# Fitting a nanobody to the helices of ribonuclease VapC

A binding site that mixes greasy and charged surfaces asks for two kinds of chemistry at once. The site studied here, on ribonuclease VapC from Actinomycetota, was mostly helical, with valines, leucines and alanines close to acidic and basic side chains. A binder had to cover the nonpolar parts without burying an unpaired charge.

The target sequence was: MTFVLDASVVVACVMPDETSQRATAVLGRLTKTHAIVPSLWSYEVASAIHNAARRGRMTEADAALALRSLVNLPLTHVEPEPTRLIEIAQMTGLTVYDSSYLALSMSRGLPLATFDDRLAAAAIKAGVQILA

The starting binder, a 120-residue nanobody, was: QVKLQQSGGGLVQPGGSLRLSCAASESNFIYTIMGWYRQAPGNQRELVATITFGGRTDYADSVKGRFTISRDNAKNTVYLQMNNLEPGDTAVYYCNLEIPDDEDPPEDYWGQGTQVTVSS

In silico complex, binder last:
């Protein structure tokens, strides 16, 4: 089943924290399906991985491998409608960036994969299924 | 099709050490969990240790403090450093690569197995 993929899941997958196994299982769906992401997704993930390497939380070699792996993920980049982004941000108090994920889930009737608590809470209030 | 090639193993005295290696043939590595299982004759295959791309490890209680799993992501290779070996560690050790899926059954790939024998 197609789903909307928040950057937080990919970040959790490549980090040595307790959520990495759960994040890995969510991403494992991509062997059989694809995910939908907003255009900003690549920048969010690349920035998070770059910063993790600069802080010594992962090696530069592992950061490069992670970034190369992202290019091969079966993702469709979809631009949410700008007026919808503003409406959702105003209603939820989310950033415009987080609102982009919720906008895609709502417009497409798709579940949302996220480890961001504020985004998850807003999605649940909007009737969007959260993948764990 | 993932292929797993194991190396290492053998006969060792109690208190000795061995290092197992297992190289995977596949790329696109971030959503894999690699690990080691073992099976003694007449027993079920049991988990020894797992490691994620990011380096999160989990160990069976029976090996904590004696075994260390590690992963070289650039080489698609997982290692098991086994120290202070006991006769109870005698088993065939299997490398595993899992692609977990929270909706569908996981994909599991297994190495050929290598015998570890701890005997005086």
């Amino acid at each position: 089943m197609t789903f909307v993929l928040d950057a937080s899941v990919v970040v959790a997958c490549v980090m040595p924290d307790e959520t990495s196994q759960r994040a890995t299982a969510v991403l494992g769906r991509l062997t059989k399906t694809h995910a939908i992401v907003p255009s900003l997704w690549s920048y969010e993930v690349a920035s998070a991985i770059h910063n993790a390497a600069r802080r010594g939380r992962m090696t530069e070699a592992d950061a490069a491998l992670a970034l190369r792996s992202l290019v091969n993920l079966p993702l469709t980049h979809v631009e949410p409608e700008p007026t919808r982004l503003i409406e959702i941000a105003q209603m939820t108090g989310l950033t415009v960036y987080d609102s982009s994920y919720l906008a895609l889930s709502m417009s497409r009737g798709l579940p949302l994969a996220t480890f961001d608590d504020r985004l998850a809470a807003a999605a649940i209030k909007a009737g969007v299924q959260i993948l764990a | 099709q993932v292929k797993l090639q194991q190396s290492g193993g053998g006969l060792v005295q109690p208190g000795g050490s061995l290092r197992l290696s297992c190289a995977a043939s596949e790329s696109n590595f971030i959503y894999t969990i690699m690990g080691w299982y073992r099976q003694a004759p007449g027993n079920q295959r049991e988990l020894v240790a797992t490691i994620t791309f990011g380096g999160r490890t989990d160990y069976a209680d029976s090996v904590k403090g004696r075994f260390t799993i590690s992963r070289d992501n650039a080489k698609n290779t997982v290692y098991l450093q086994m120290n202070n070996l006991e006769p109870g560690d005698t088993a065939v050790y299997y490398c595993n690569l899992e692609i977990p899926d929270d909706e569908d059954p996981p994909e599991d790939y297994w190495g050929q197995g290598t015998q570890v024998t701890v005997s005086s």

Residues are numbered sequentially along each chain, not by an antibody scheme. All structures were computed, and each effect came from comparing modelled interfaces, not from measurement. Each step was built on and compared with the reference, the best design up to that point.

## 1. Tyrosine 31 to methionine

This substitution in the binder's CDR1 loop was predicted to strengthen binding. Tyr31 had lain against the target's Leu27, Thr31 and Leu73, whereas methionine kept only Leu27. Nearby, the binder's Phe29 gained contact with the target's Leu65. A flexible, nonpolar side chain may have let the loop settle more comfortably, even while touching less. Met31 was carried forward.

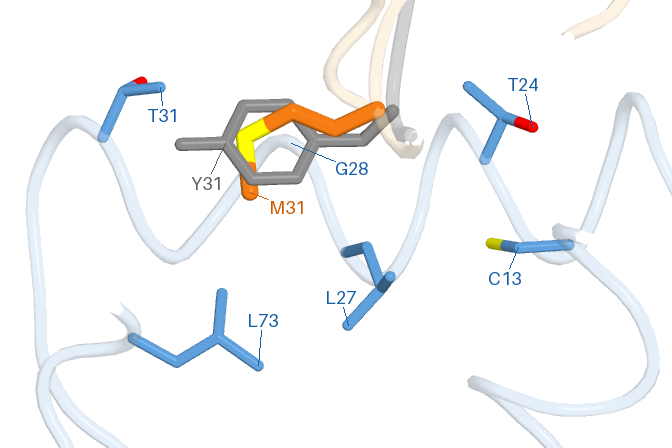
Tyrosine 31 (gray) to methionine (orange), with target residues in blue, including Leu27, Thr31 and Leu73. These views use one predicted model apiece and draw its polar contacts as dashes; the text goes by what most predictions agree on, which may be fewer bonds.

## 2. Threonine 52 to glutamine

With glutamine at this CDR2 position, predicted binding was much weaker. Thr52 had rested against the target's Gln21, but the variant could not be placed on the target with confidence. Perhaps the longer side chain did not fit where a compact one had. Threonine stayed.

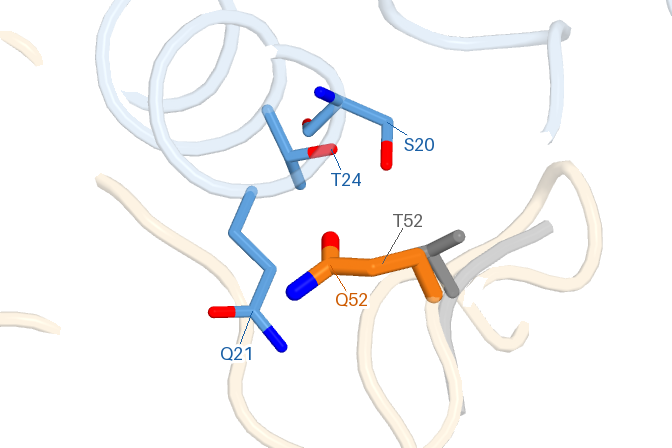
Threonine 52 to glutamine, overlaid on the reference pose beside the target's Ser20, Gln21 and Thr24.

## 3. Phenylalanine 53 to alanine

Removing this CDR2 ring was predicted to be harmful. Phe53 had covered the target's Val14, Asp62, Leu65 and Ala66, while alanine only grazed Cys13. The binder's Phe29 picked up Ala66 as its Ile30 let go of it, but that reshuffling apparently could not replace a broad aromatic face on a largely nonpolar patch. The reference was unchanged.

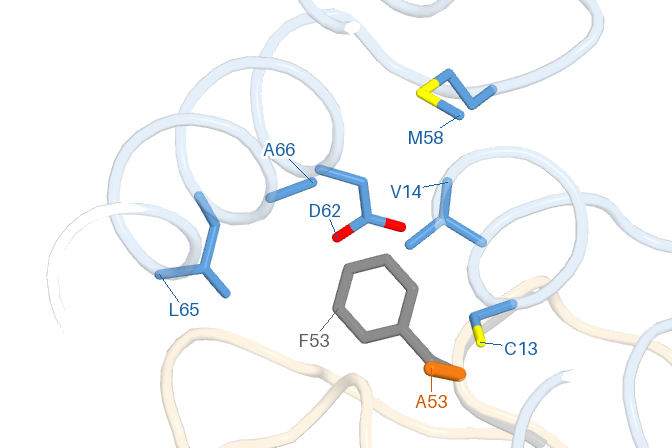
Phenylalanine 53 to alanine, with the target's Cys13, Val14, Asp62, Leu65 and Ala66.

## 4. Glycine 54 to tryptophan

Tryptophan at this CDR2 position left the nanobody less likely to bind, by the model. Gly54 had only brushed the target from Cys13 to Pro16. Tryptophan reached much further, meeting the target's Cys13, Val14, Ile49, Met58, Ala66 and Leu70.

However, the binder's Ile30 lost the target's Val14 and Leu27, and its Phe29 lost Leu65. Despite some new contacts elsewhere, the ring seems to have made room for itself at the expense of CDR1. Glycine was retained.

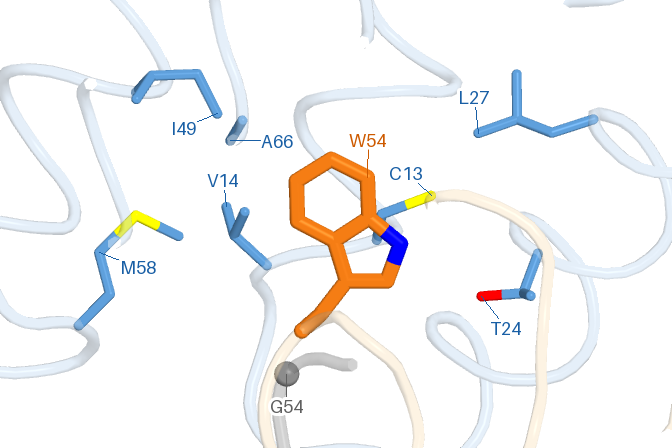
Glycine 54 to tryptophan, among the target's Cys13, Val14, Ile49, Met58 and Ala66.

## 5. Phenylalanine 29 to leucine

Leucine at this CDR1 position was predicted to be helpful. Old and new side chains both leaned on the target's Leu65, so the contacts did not explain the gain. Leu29 joined Met31 in the reference.

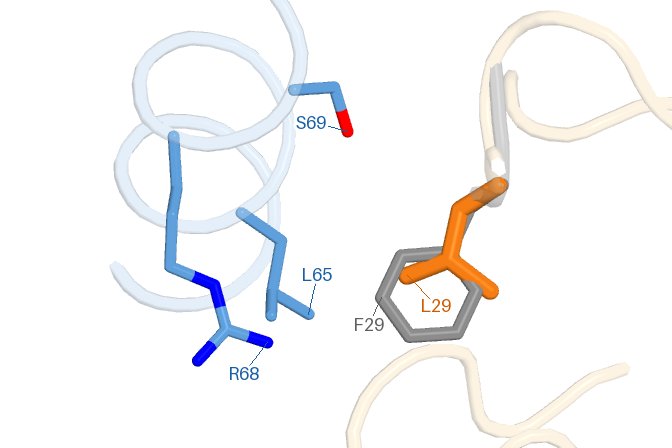
Phenylalanine 29 to leucine, near the target's Leu65, Arg68 and Ser69.

## 6. Glycine 54 to aspartate

Aspartate was predicted to weaken binding sharply, and no reliable complex emerged. In the reference, the binder's Gly54 sat beside the target's Cys13, Val14, Met15 and Pro16, none of which offers a positive charge to pair with a carboxylate. Added bulk may have mattered too, as with tryptophan. The substitution was dropped.

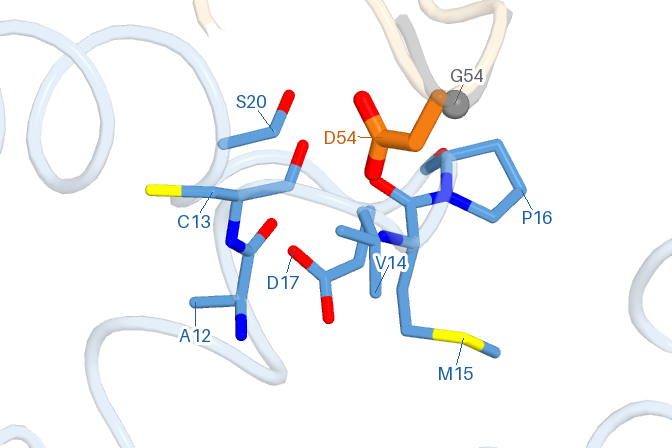
Glycine 54 to aspartate, laid onto the reference pose near the target's Cys13, Val14, Met15 and Pro16.

## 7. Glycine 54 to leucine

Predicted binding was far weaker with leucine, and the model settled on no convincing arrangement. Leucine suits nonpolar neighbours such as the target's Val14, so charge alone could not account for the trouble at this position. With aromatic, acidic and aliphatic replacements all faring worse, the loop probably needed glycine's small size or backbone freedom. Gly54 remained.

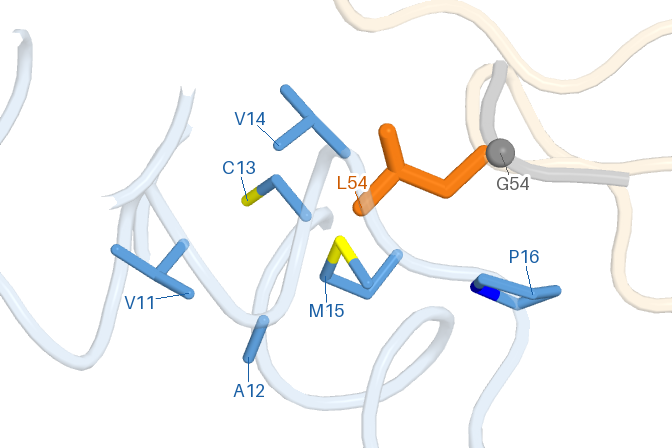
Glycine 54 to leucine, superimposed on the reference pose beside target residues Val11 to Pro16.

## 8. Aspartate 102 to phenylalanine

This CDR3 substitution was predicted to be harmless, though no improvement. Asp102 had touched the target's Ala25 and Val26, with a backbone-to-backbone hydrogen bond to Ala25 and a salt bridge to Arg29. Phenylalanine gave up both polar links but lay against Ala25, Val26, Arg29 and Leu131.

Meanwhile, the binder's Asp101 and Asp104 formed salt bridges with the target's Arg29. Wider packing and these acidic neighbours plausibly offset the loss. The reference kept Asp102.

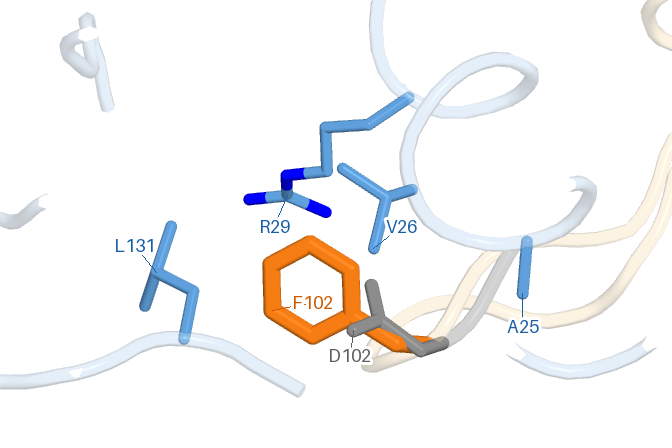
Aspartate 102 to phenylalanine, with the target's Ala25, Val26, Arg29 and Leu131.

## 9. Phenylalanine 53 to alanine, with leucine 29

On the reference that now carried Leu29, this substitution made the nanobody much less likely to bind, by the model. The ring's contacts with the target's Val14, Asp62, Leu65 and Ala66 were removed, and this time the binder's position was uncertain altogether. The binder's Phe29 may have cushioned the loss in step 3 in a way leucine could not. Phe53 stayed.

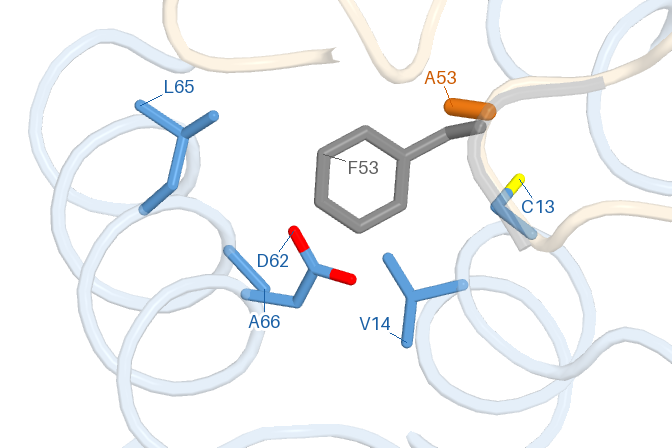
Phenylalanine 53 to alanine, shown with the target's Val14, Asp62, Leu65 and Ala66.

## 10. Aspartate 102 to glutamine

Glutamine was predicted to weaken binding. It still touched the target's Ala25 and Val26, but the backbone hydrogen bond disappeared and the salt bridge to Arg29 became a plain hydrogen bond. The binder's Glu103 also stopped packing against Arg29. Glutamine seems to have surrendered aspartate's advantages without the compensation that phenylalanine brought, and it was not kept.

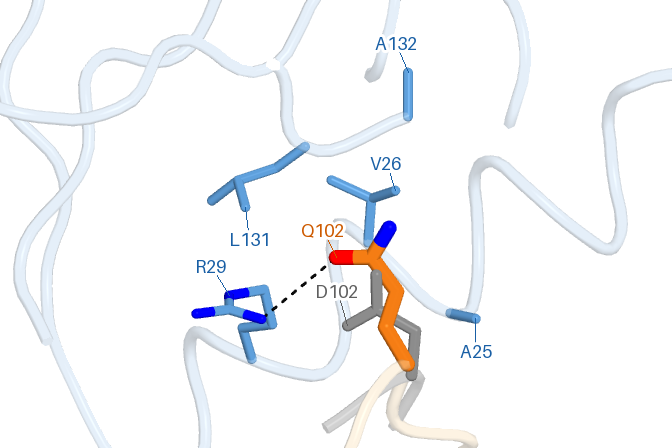
Aspartate 102 to glutamine, near the target's Ala25, Val26 and Arg29.

## 11. Isoleucine 33 to leucine

Moving the branch point of this CDR1 side chain was predicted to be harmful. Ile33 had touched the target's Gln21 and Thr24, while leucine reached only Gln21. The two residues are isomers with similar greasiness, so shape was the likely cause. Isoleucine was retained.

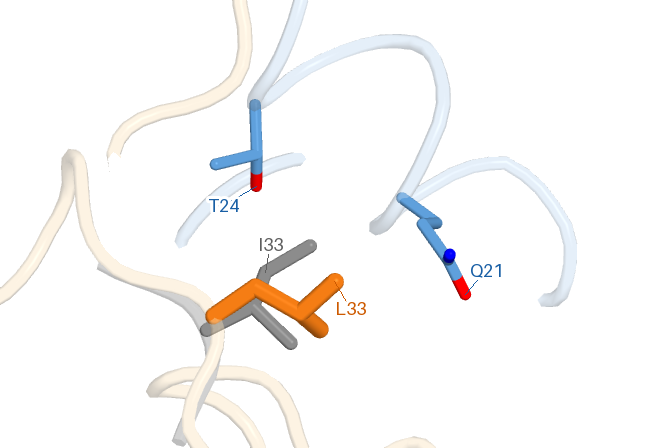
Isoleucine 33 to leucine, beside the target's Gln21 and Thr24.

## 12. Arginine 56 to serine

Predicted binding was about the same with serine at this CDR2 position. Arg56 had lain along the target's Pro16 and Glu18, whereas serine hydrogen-bonded to the backbone of Asp17. The binder's Thr52 gained a hydrogen bond to the target's Ser20, and its Asp58 lost one to Gln21. This acidic stretch apparently did not require a positive partner. The reference did not change.

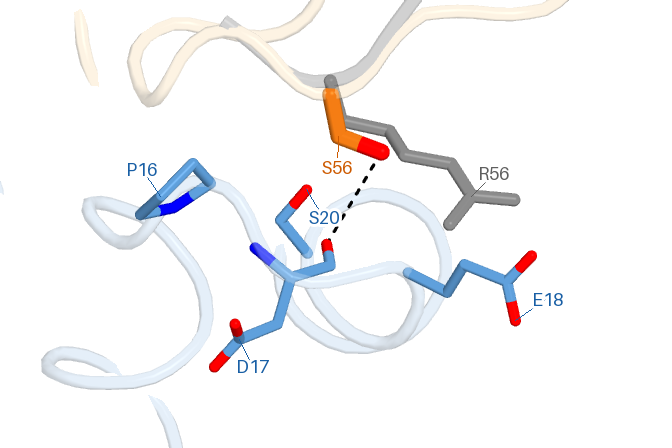
Arginine 56 to serine, with the target's Pro16, Asp17, Glu18 and Ser20.

## 13. Aspartate 101 to asparagine

Neutralizing this CDR3 residue was predicted to strengthen binding. Asp101 had formed a salt bridge with the target's Lys32. Asparagine instead hydrogen-bonded to the backbone of the target's Gly28 and nestled against Gly28 and Arg29, while the binder's Glu103 reached the backbone of the target's Met1.

An amide can donate a hydrogen bond, which a carboxylate cannot, and it may also have eased repulsion within this very acidic loop. Asn101 entered the reference.

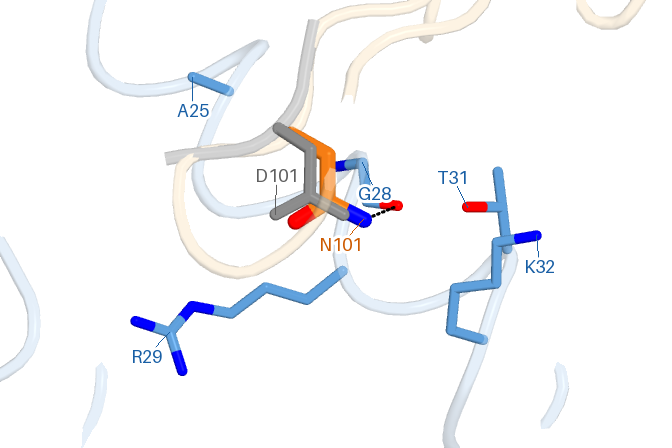
Aspartate 101 to asparagine, near the target's Gly28, Arg29 and Lys32.

## 14. Glutamate 98 to arginine

Reversing this CDR3 charge was predicted to be neutral. Neither side chain made lasting contact with the target, which probably explains the tolerance. The binder's Glu103 lost its hydrogen bond to the target's Met1 at no evident cost. Glu98 stayed.

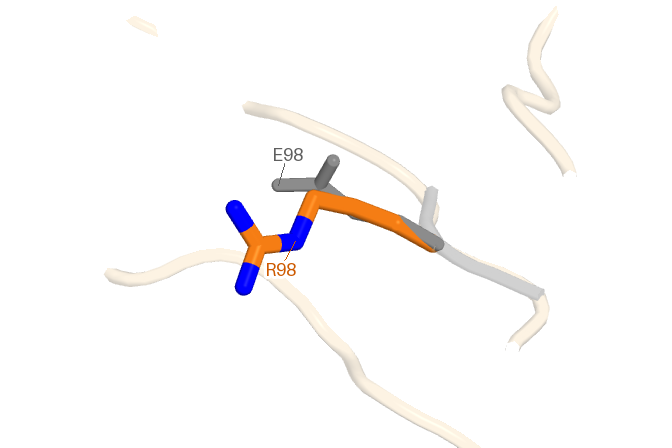
Glutamate 98 to arginine, with no target residue close enough to be drawn.

## 15. Positions 56, 57, 58 and 99

This step combined arginine 56 to tyrosine, threonine 57 to serine, aspartate 58 to asparagine and isoleucine 99 to tyrosine. Together they made the nanobody more likely to bind, by the model.

Around CDR2, Tyr56 lay against the target's Asp17 and Glu18, where arginine had touched Pro16, Glu18 and Ser20. Position 57 had no consistent target contact before or after, and Asn58 gave up aspartate's hydrogen bond to the target's Gln21. In CDR3, Tyr99 rested on the target's Thr31, which isoleucine had only skimmed.

Elsewhere, the binder's Met31 gained the target's Leu73 and its Thr52 hydrogen-bonded to Ser20, while its Ile33 and Thr50 lost Gln21. The tyrosines' flat faces may have helped, but no single substitution could be credited. All four were kept.

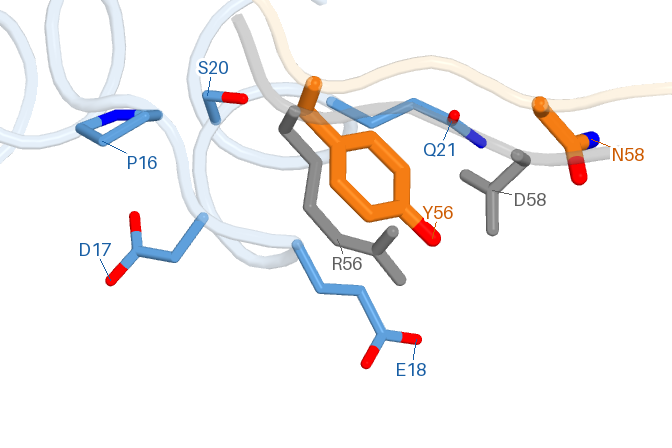
Arginine 56 to tyrosine and aspartate 58 to asparagine, with the target's Pro16, Asp17, Glu18, Ser20 and Gln21.

## What this target wants from a binder

The best design came from step 15 and carried Leu29, Met31, Tyr56, Ser57, Asn58, Tyr99 and Asn101. Its interface was confidently modelled, and its predicted binding was much stronger than that of the starting nanobody.

Its sequence was: QVKLQQSGGGLVQPGGSLRLSCAASESNLIMTIMGWYRQAPGNQRELVATITFGGYSNYADSVKGRFTISRDNAKNTVYLQMNNLEPGDTAVYYCNLEYPNDEDPPEDYWGQGTQVTVSS

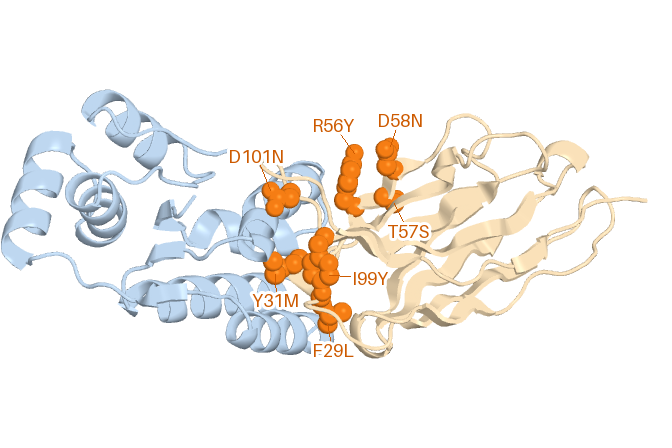
The final complex, with the target in pale blue, the binder in pale orange and side chains that differ from the start as orange spheres.

On the target's nonpolar patch around Val14, Leu27, Leu65 and Ala66, the predictions favored the binder's aromatic Phe53 alongside aliphatic Leu29, Met31 and the untested Ile30. They preferred the binder's compact Thr52 near the target's Ser20 and Gln21, its Ile33 against Thr24, and glycine at binder position 54.

Along the target helix from Ala25 to Lys32, they favored a neutral amide at binder position 101, able to bond to the backbone of Gly28. Binder position 102 was best served by an acid paired with the target's Arg29, or equally by a broad ring. Binder positions 56 and 98 were tolerant, and tyrosines at 56 and 99 were supported only as part of a group.

The changes to avoid, by these predictions, were removing the binder's ring at 53, adding bulk at 52 or 54, swapping isoleucine for leucine at 33, and trading the acid at 102 for glutamine.